# Side-chain swaps in a nanobody against a desulfoferrodoxin domain protein

A valine two residues from the end of the target chain lay at the centre of the starting interface, its branched, apolar side chain surrounded by residues from two binder loops. The target was a desulfoferrodoxin ferrous iron-binding domain-containing protein from unclassified Candidatus Omnitrophota, possibly just one domain of it, and the binder was a 122-residue nanobody.

Target sequence: MKYLKFFILLAILSTAGTSWAIPASKIELSYDPGKKILHTKVSHVTQRNRKHYIRSIIVYKNDQEVKSLHYVVQEKSSGVEEDIPLEANKDEVIRVKAQCTESGPKEETLVIP

Starting nanobody: QVQLVESGGGLVQAGGSLRLSCAASGLTVSDYSMGWFRQAPGKEREFVAAILAYDRIHYADSVKGRFTISRDNSKNTQYLQMNSLKPEDTAVYYCAARPLSYMIGPDSFEYWGQGTQVTVSS

A model of the two together, with the target as the first chain:
Amino acid sequence: MKYLKFFILLAILSTAGTSWAIPASKIELSYDPGKKILHTKVSHVTQRNRKHYIRSIIVYKNDQEVKSLHYVVQEKSSGVEEDIPLEANKDEVIRVKAQCTESGPKEETLVIP
Amino acid sequence: QVQLVESGGGLVQAGGSLRLSCAASGLTVSDYSMGWFRQAPGKEREFVAAILAYDRIHYADSVKGRFTISRDNSKNTQYLQMNSLKPEDTAVYYCAARPLSYMIGPDSFEYWGQGTQVTVSS
């Protein structure tokens, strides 16, 4: 039965070929009001730096996009760190979205001190 | 072992008030950023209010002026006084804790209570 053997082979191949997608695991934010810098640390462990990496970091201030950073590789296997120039006042809400190439986004929100 | 236990939820008429409590054990409430989140059916968990680093208090715009967050360090308990309740405030309310910061994203909170249901009828 060629049809039955073909299905068994396809099932074996499909389970062997899956790759592990790991989203950004943690985003740490702080703001330096003196320097007007948003310190951003995105923890994202990868063993495939050119295929599985943080492709973008998008910064929103009060729900409006104000900065975007784009990447084609992850230089450090542990993640991405950025010091982002940003004008922000006390109590403004900063939301940062990190998107990797293989998984859904991770977000963090900072209230400006 | 950290435990957060919410209480004070229930059914209330629109315009009414409720006071939620979050009793903590295994952590000291003044050493953490502690807050309230809520989740309505079919919606993502959203921030409500928190006491942050240096005792900074932050409210979501949707509750500002109606809700008051406070804490009693001697009882190791955080409170959410909810006044002028609306049907759109209907949700499960969660107490949550993380190390001191100004961050309010839900994914960074390490400890969560089981939630307490708040239902506001019209």
């Amino acid at each position: 039965m060629k049809y039955l053997k073909f299905f068994i082979l396809l099932a074996i191949l499909s389970t062997a070929g899956t790759s592990w997608a790991i989203p950004a695991s943690k985003i740490e934010l702080s703001y330096d009001p003196g320097k007007k810098i948003l310190h951003t640390k995105v923890s994202h462990v990868t063993q495939r730096n050119r295929k599985h990496y943080i492709r973008s970091i998008i910064v929103y201030k009060n729900d409006q996009e104000v900065k975007s950073l784009h990447y084609v590789v992850q230089e450090k296997s542990s993640g991405v760190e950025e010091d982002i120039p940003l004008e922000a006042n006390k109590d403004e809400v900063i939301r940062v979205k990190a998107q990797c190439t293989e998984s859904g986004p991770k977000e963090e929100t900072l209230v400006i001190p | 072992q950290v435990q957060l236990v919410e209480s004070g939820g229930g059914l209330v008429q629109a315009g009414g008030s409720l006071r939620l409590s979050c009793a903590a054990s295994g952590l000291t409430v003044s050493d953490y950023s502690m807050g309230w989140f809520r989740q309505a059916p079919g919606k993502e968990r959203e921030f409500v209010a928190a006491i942050l680093a240096y005792d900074r208090i932050h409210y979501a715009d949707s509750v500002k002026g109606r809700f008051t967050i406070s804490r009693d360090n001697s009882k190791n308990t955080q409170y959410l006084q909810m006044n002028s309740l609306k049907p759109e405030d209907t949700a499960v309310y969660y107490c949550a804790a993380r190390p001191l910061s100004y961050m309010i994203g839900p994914d960074s909170f390490e400890y969560w209570g089981q939630g307490t249901q708040v239902t506001v009828s019209s």

All structures and outcomes were computed, not measured, with each effect derived by comparing predicted interfaces. Numbering is sequential along each chain rather than by antibody convention.

The central valine was V111, in the target's last strand. The binder's CDR3 ran alongside that strand, with Y102 and I104 forming backbone hydrogen bonds to target V111 and T109. From CDR2, L52 and H58 rested against the valine, while R56 reached target K90 and D91. Each variant was made from the best design so far, initially the starting nanobody.

## R56A/G105D

The R56A/G105D variant was scored against the starting design, and its predicted binding was far worse. Binder R56 had formed a salt bridge with target D91 and a hydrogen bond to the I112 backbone, while lying against P113 and the like-charged K90. The backbone of G105, in CDR3, had hydrogen-bonded to target E108. The variant could not be placed reliably. Alanine probably left a gap, and aspartate may have been repelled by the glutamate.

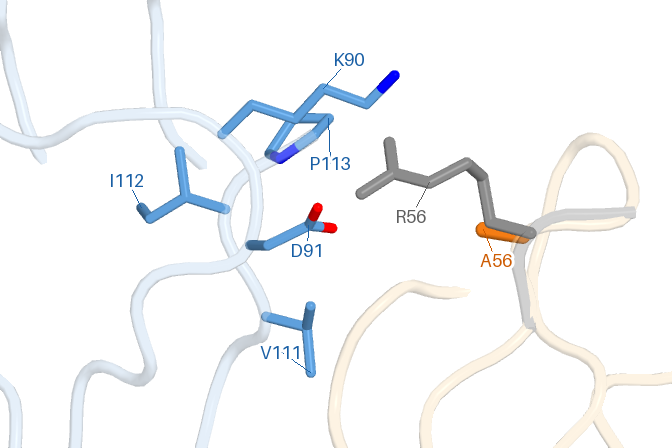
R56A overlaid on the earlier pose near target K90, D91 and P113, with the old side chain gray, the new one orange and target residues blue. Dashes in these pictures mark polar contacts in a single prediction; a bond that most other predictions lack is treated as absent in the text.

## H58Y/M103T

Variant H58Y/M103T behaved as a severely compromised binder in the prediction. Binder H58 had touched target V111, and M103 in CDR3 had lain across target E28, L29 and E108. No dependable binding mode emerged. The larger tyrosine may have crowded the valine, or threonine's branch may have fitted poorly between its backbone-bonded neighbours.

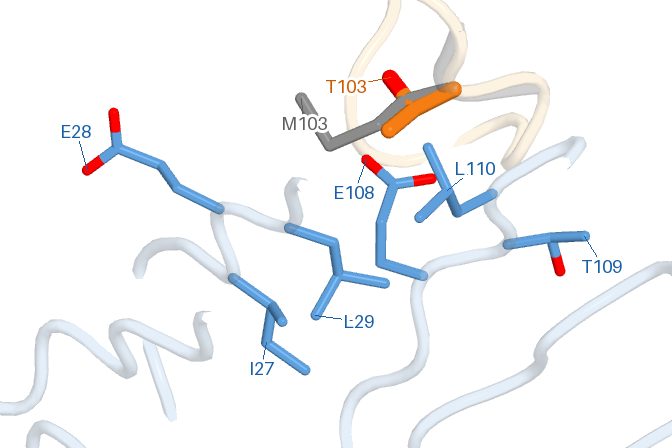
Close-up of M103T with target E28, L29 and E108.

## R56A/Y102F

When R56A/Y102F was evaluated, the result was predicted to bind far more loosely than the starting design. Binder Y102 had paired its backbone with target V111 and leaned on P113. Phenylalanine lacks only the hydroxyl and could in principle do both, yet the complex had no trustworthy arrangement. Losing the R56 side chain again was a plausible cause, although the hydroxyl could not be ruled out.

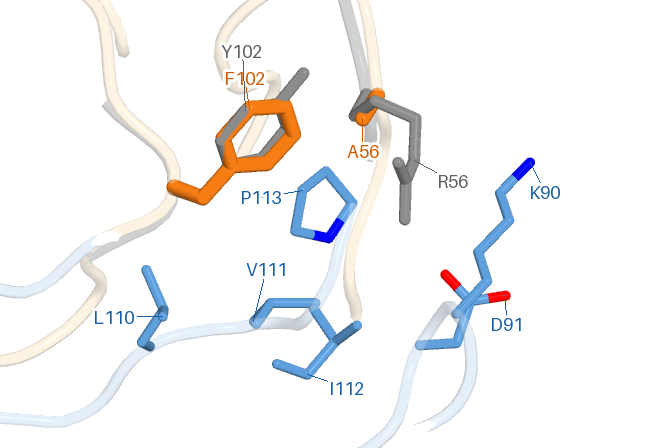
Close-up of Y102F and R56A with target K90, D91, V111 and P113.

## D107N/S108G

D107N/S108G improved predicted affinity for the target. In CDR3, D107 had rested against target K106, and S108 had hydrogen-bonded to target E108. Afterwards, binder N107 only grazed target K106 and E107, and G108 made no lasting contact. However, binder R98, also in CDR3, gained a salt bridge with target E108.

Removing a negative charge near the target's glutamates and clearing away the serine may have let the arginine reach its partner, though neither swap was tested alone. Both were carried forward, and this became the best design so far.

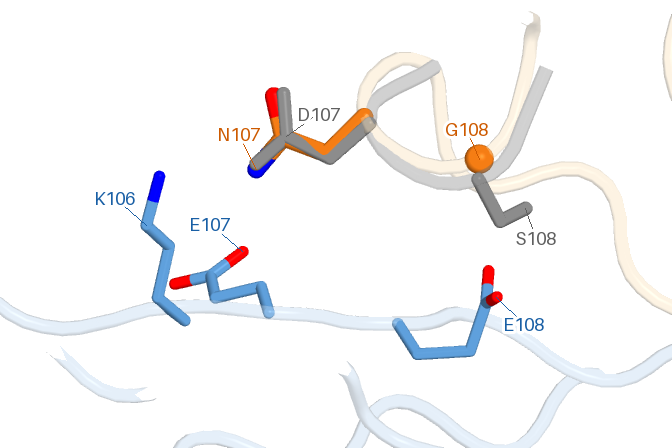
Close-up of D107N and S108G with target K106, E107 and E108.

## R98H/Y102E

Set against the best design so far, R98H/Y102E was judged far worse in predicted binding. Its position on the target was uncertain. Histidine is shorter than arginine and mostly neutral, so it was unlikely to keep the salt bridge from binder position 98 to target E108. Glutamate at 102 also offered a charge where an aromatic ring had met the apolar target P113.

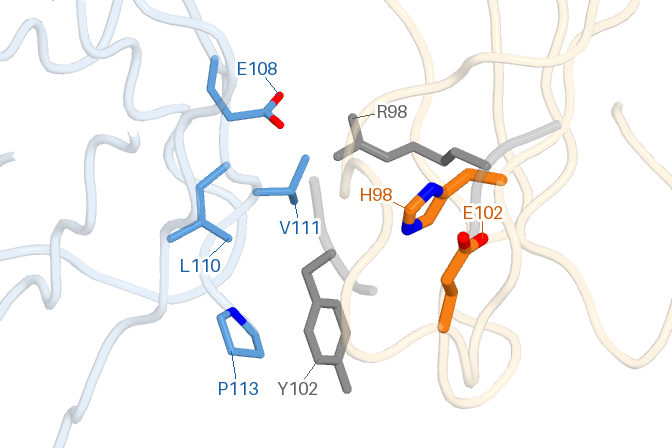
Y102E and R98H overlaid on the earlier pose, with target E108, V111 and P113.

## M103Y/I104M

Variant M103Y/I104M was modelled as a much poorer binder. Besides its backbone bond, binder I104 had pressed its side chain against target T109 and V111. No reliable complex was obtained. Methionine lacks the branching that suits isoleucine to a strand, and a rigid tyrosine may not have fitted where M103 had met target E28, L29 and E108.

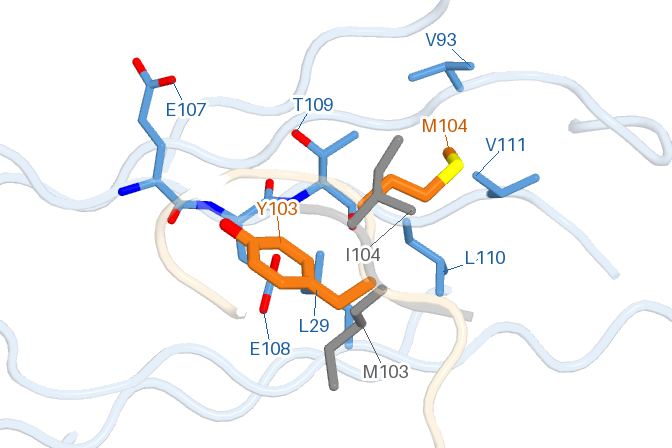
M103Y and I104M overlaid on the earlier pose, with target L29, E108, T109 and V111.

## L52Y/Y102F

With L52Y/Y102F, the nanobody was expected to bind far less tightly than the best design so far. Binder L52 and Y102 had both contacted target V111, and the variant found no convincing placement. Tyrosine at 52 may have been too bulky beside the valine. Y102F had now appeared in two unsuccessful pairs, but its own effect remained unresolved.

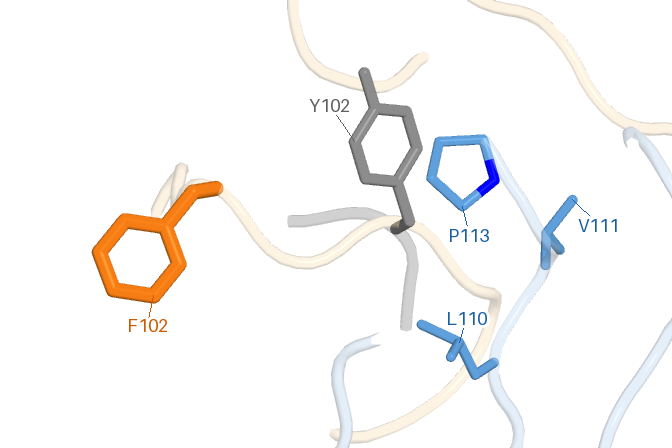
Y102F overlaid on the earlier pose, with target L110, V111 and P113.

## L52F/I104D

L52F/I104D greatly weakened predicted affinity. The nanobody shifted to a different pose, in which neither new residue held a contact. Both original side chains had covered target V111. Aspartate is costly to bury against an apolar surface and is a poor strand former, while phenylalanine, like tyrosine, may have overfilled binder position 52.

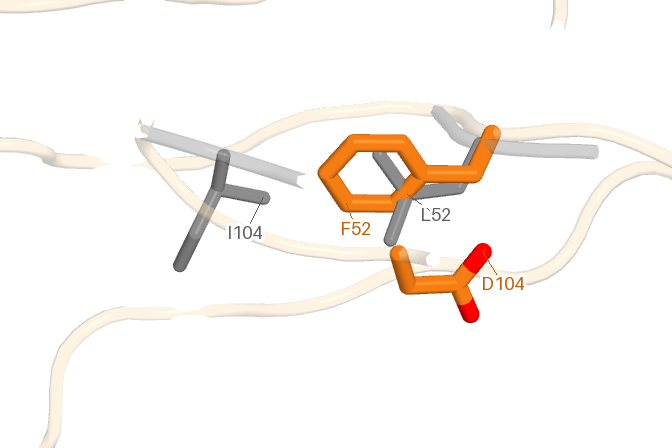
Close-up of I104D and L52F with the earlier binder overlaid on the variant's pose and no target residues drawn.

## G105A/N107R

The G105A/N107R variant fell far below the best design so far in computed binding. Its placement was too uncertain to assign contacts. Binder N107 had only brushed the target, whereas G105 had approached closely enough to bond to target E108 through its backbone. Even a methyl group might have obstructed that approach, although arginine could also have been disfavoured near target K106.

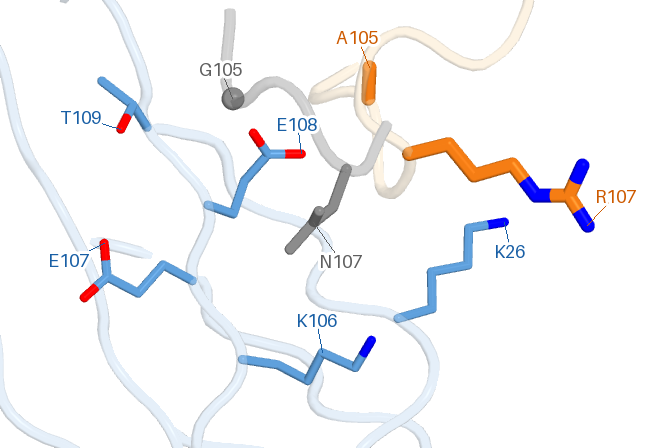
N107R and G105A overlaid on the earlier pose, with target K106, E107 and E108.

## I104V/G105K

Variant I104V/G105K emerged from the prediction as a badly impaired binder, without a well-defined pose. Valine kept the branching of binder I104 but offered less surface to target T109 and V111. Lysine might have been expected to complement target E108, yet it fared no better than aspartate or alanine at 105. This suggested a need for glycine's small size or backbone freedom.

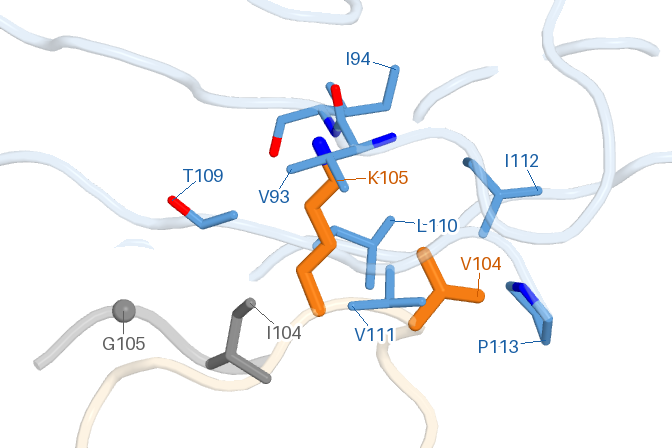
G105K and I104V overlaid on the earlier pose, with target V93, T109 and V111.

## R98K/Y102S

Evaluation of R98K/Y102S gave a far looser predicted binder. The pose changed, and neither K98 nor S102 stayed in touch with the target. Lysine preserved the charge that had paired with target E108, but not arginine's reach or forked hydrogen-bonding group. Serine removed the ring that had lain against target P113. Either loss could have dislodged CDR3.

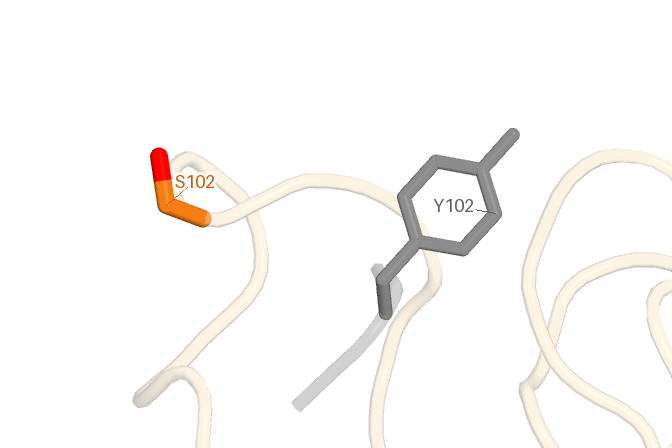
Close-up of Y102S with the earlier binder overlaid on the variant's pose and no target residues drawn.

## Y102S/N107R

Y102S/N107R sharply lowered predicted affinity. Binder S102 again lacked a persistent contact, and the nanobody docked differently. R107 left the neighbourhood of target K106 and E107, hydrogen-bonding to the backbone of target E81 and, through its own backbone, to E82. These new bonds evidently did not compensate for the lost pairing with target V111.

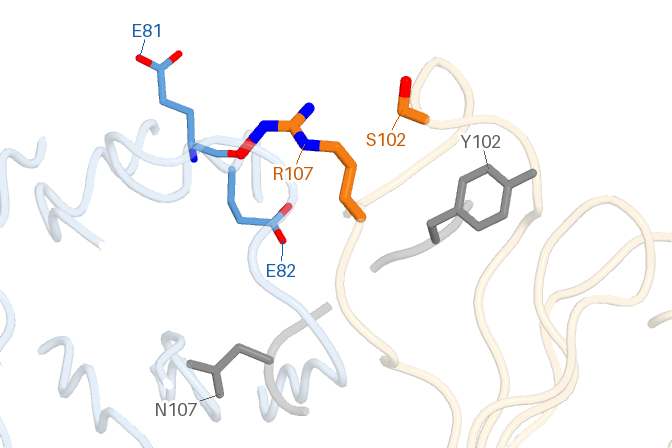
Y102S and N107R with the earlier binder overlaid on the variant's pose, showing target E81 and E82.

## Y102V/G105A

In comparison with the best design so far, the predicted binding of Y102V/G105A was far worse. No binding mode could be assigned with confidence. The swaps altered both ends of the CDR3 segment that had bonded to target V111 and E108. Valine suits a strand but probably covered less of target P113, and alanine may again have crowded position 105.

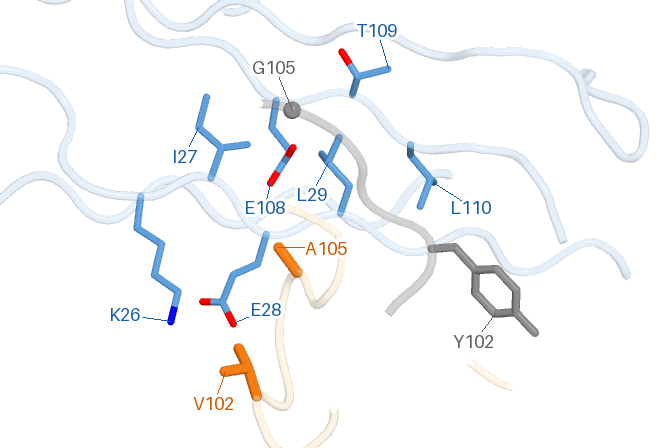
G105A and Y102V overlaid on the earlier pose, with target L29, E108 and L110.

## R56D/Y102W

Variant R56D/Y102W behaved in the model as a far weaker binder. It adopted another pose, with neither new residue consistently touching the target. Aspartate at binder position 56 could have attracted target K90, but it may have been repelled by D91, the arginine's former partner. Tryptophan kept an aromatic ring at 102, though perhaps too large a one beside target P113.

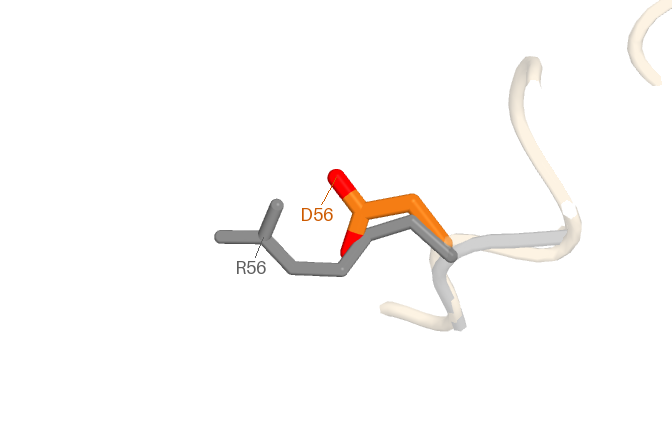
Close-up of R56D with the earlier binder overlaid on the variant's pose and no target residues drawn.

## R56Y/I104L

Once R56Y/I104L was introduced, the nanobody was predicted to bind much more loosely. In an altered pose, binder Y56 lay against and hydrogen-bonded to target R50, instead of K90 and D91. Binder L104 kept none of the isoleucine's contacts with target T109 and V111. Leucine is an isomer of isoleucine, so any harm from that swap probably reflected shape or backbone preference.

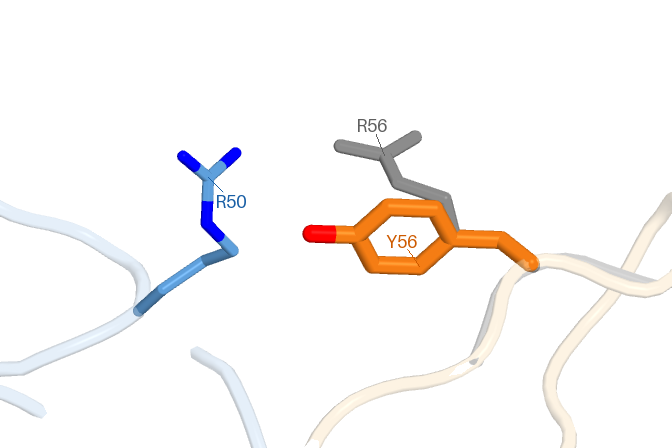
R56Y with the earlier binder overlaid on the variant's pose, showing target R50.

## R56Y/M103S

R56Y/M103S raised predicted affinity, and both swaps were carried forward. Binder Y56 retained contact with target K90 and P113 and hydrogen-bonded to D91, giving up the arginine's salt bridge and its bond to I112. Target D91 also gained a hydrogen bond from binder H58 and a salt bridge from framework K64. Binder S103 still touched target E108, but no longer E28 or L29.

A neutral ring may have relieved repulsion from target K90 while opening D91 to other partners, although the gain could not be credited to either swap alone. The contrast with R56Y/I104L pointed to I104L as the likelier problem there. The methionine at 103 was evidently dispensable in this setting.

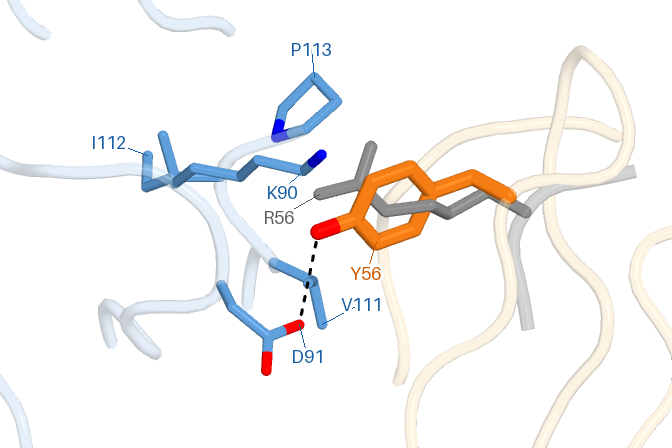
Close-up of R56Y with target K90, D91, I112 and P113.

## The final design

The best design overall carried R56Y/M103S/D107N/S108G. It was predicted to bind far better than the starting nanobody, with moderate confidence in the modelled interface.

Final nanobody: QVQLVESGGGLVQAGGSLRLSCAASGLTVSDYSMGWFRQAPGKEREFVAAILAYDYIHYADSVKGRFTISRDNSKNTQYLQMNSLKPEDTAVYYCAARPLSYSIGPNGFEYWGQGTQVTVSS

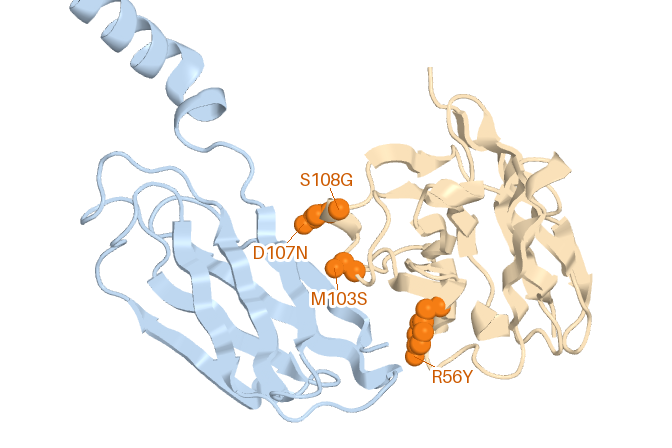
The final complex, with the target pale blue, the binder pale orange and side chains that differ from the start shown as orange spheres.

## What the target wanted from a binder

The predictions favoured a CDR3 running along the target's last strand, with Y102, I104 and G105 bonded through their backbones to target V111, T109 and E108. These positions appeared to need, respectively, a tyrosine ring against P113, a branched apolar side chain against T109 and V111, and no side chain at all. Binder L52 and H58 completed the cover over V111.

On either side, the favoured design gave the target's acidic residues positive or hydrogen-bonding partners: R98 for E108, and Y56, H58 and K64 for D91. Small, neutral residues suited binder positions 103, 107 and 108.

Because swaps were always paired, the individual cautions remained inferences. The predictions argued against any replacement tried at binder positions 98, 102, 104 or 105, even a conservative one, and against aromatic bulk at 52, alanine or aspartate at 56, and arginine at 107.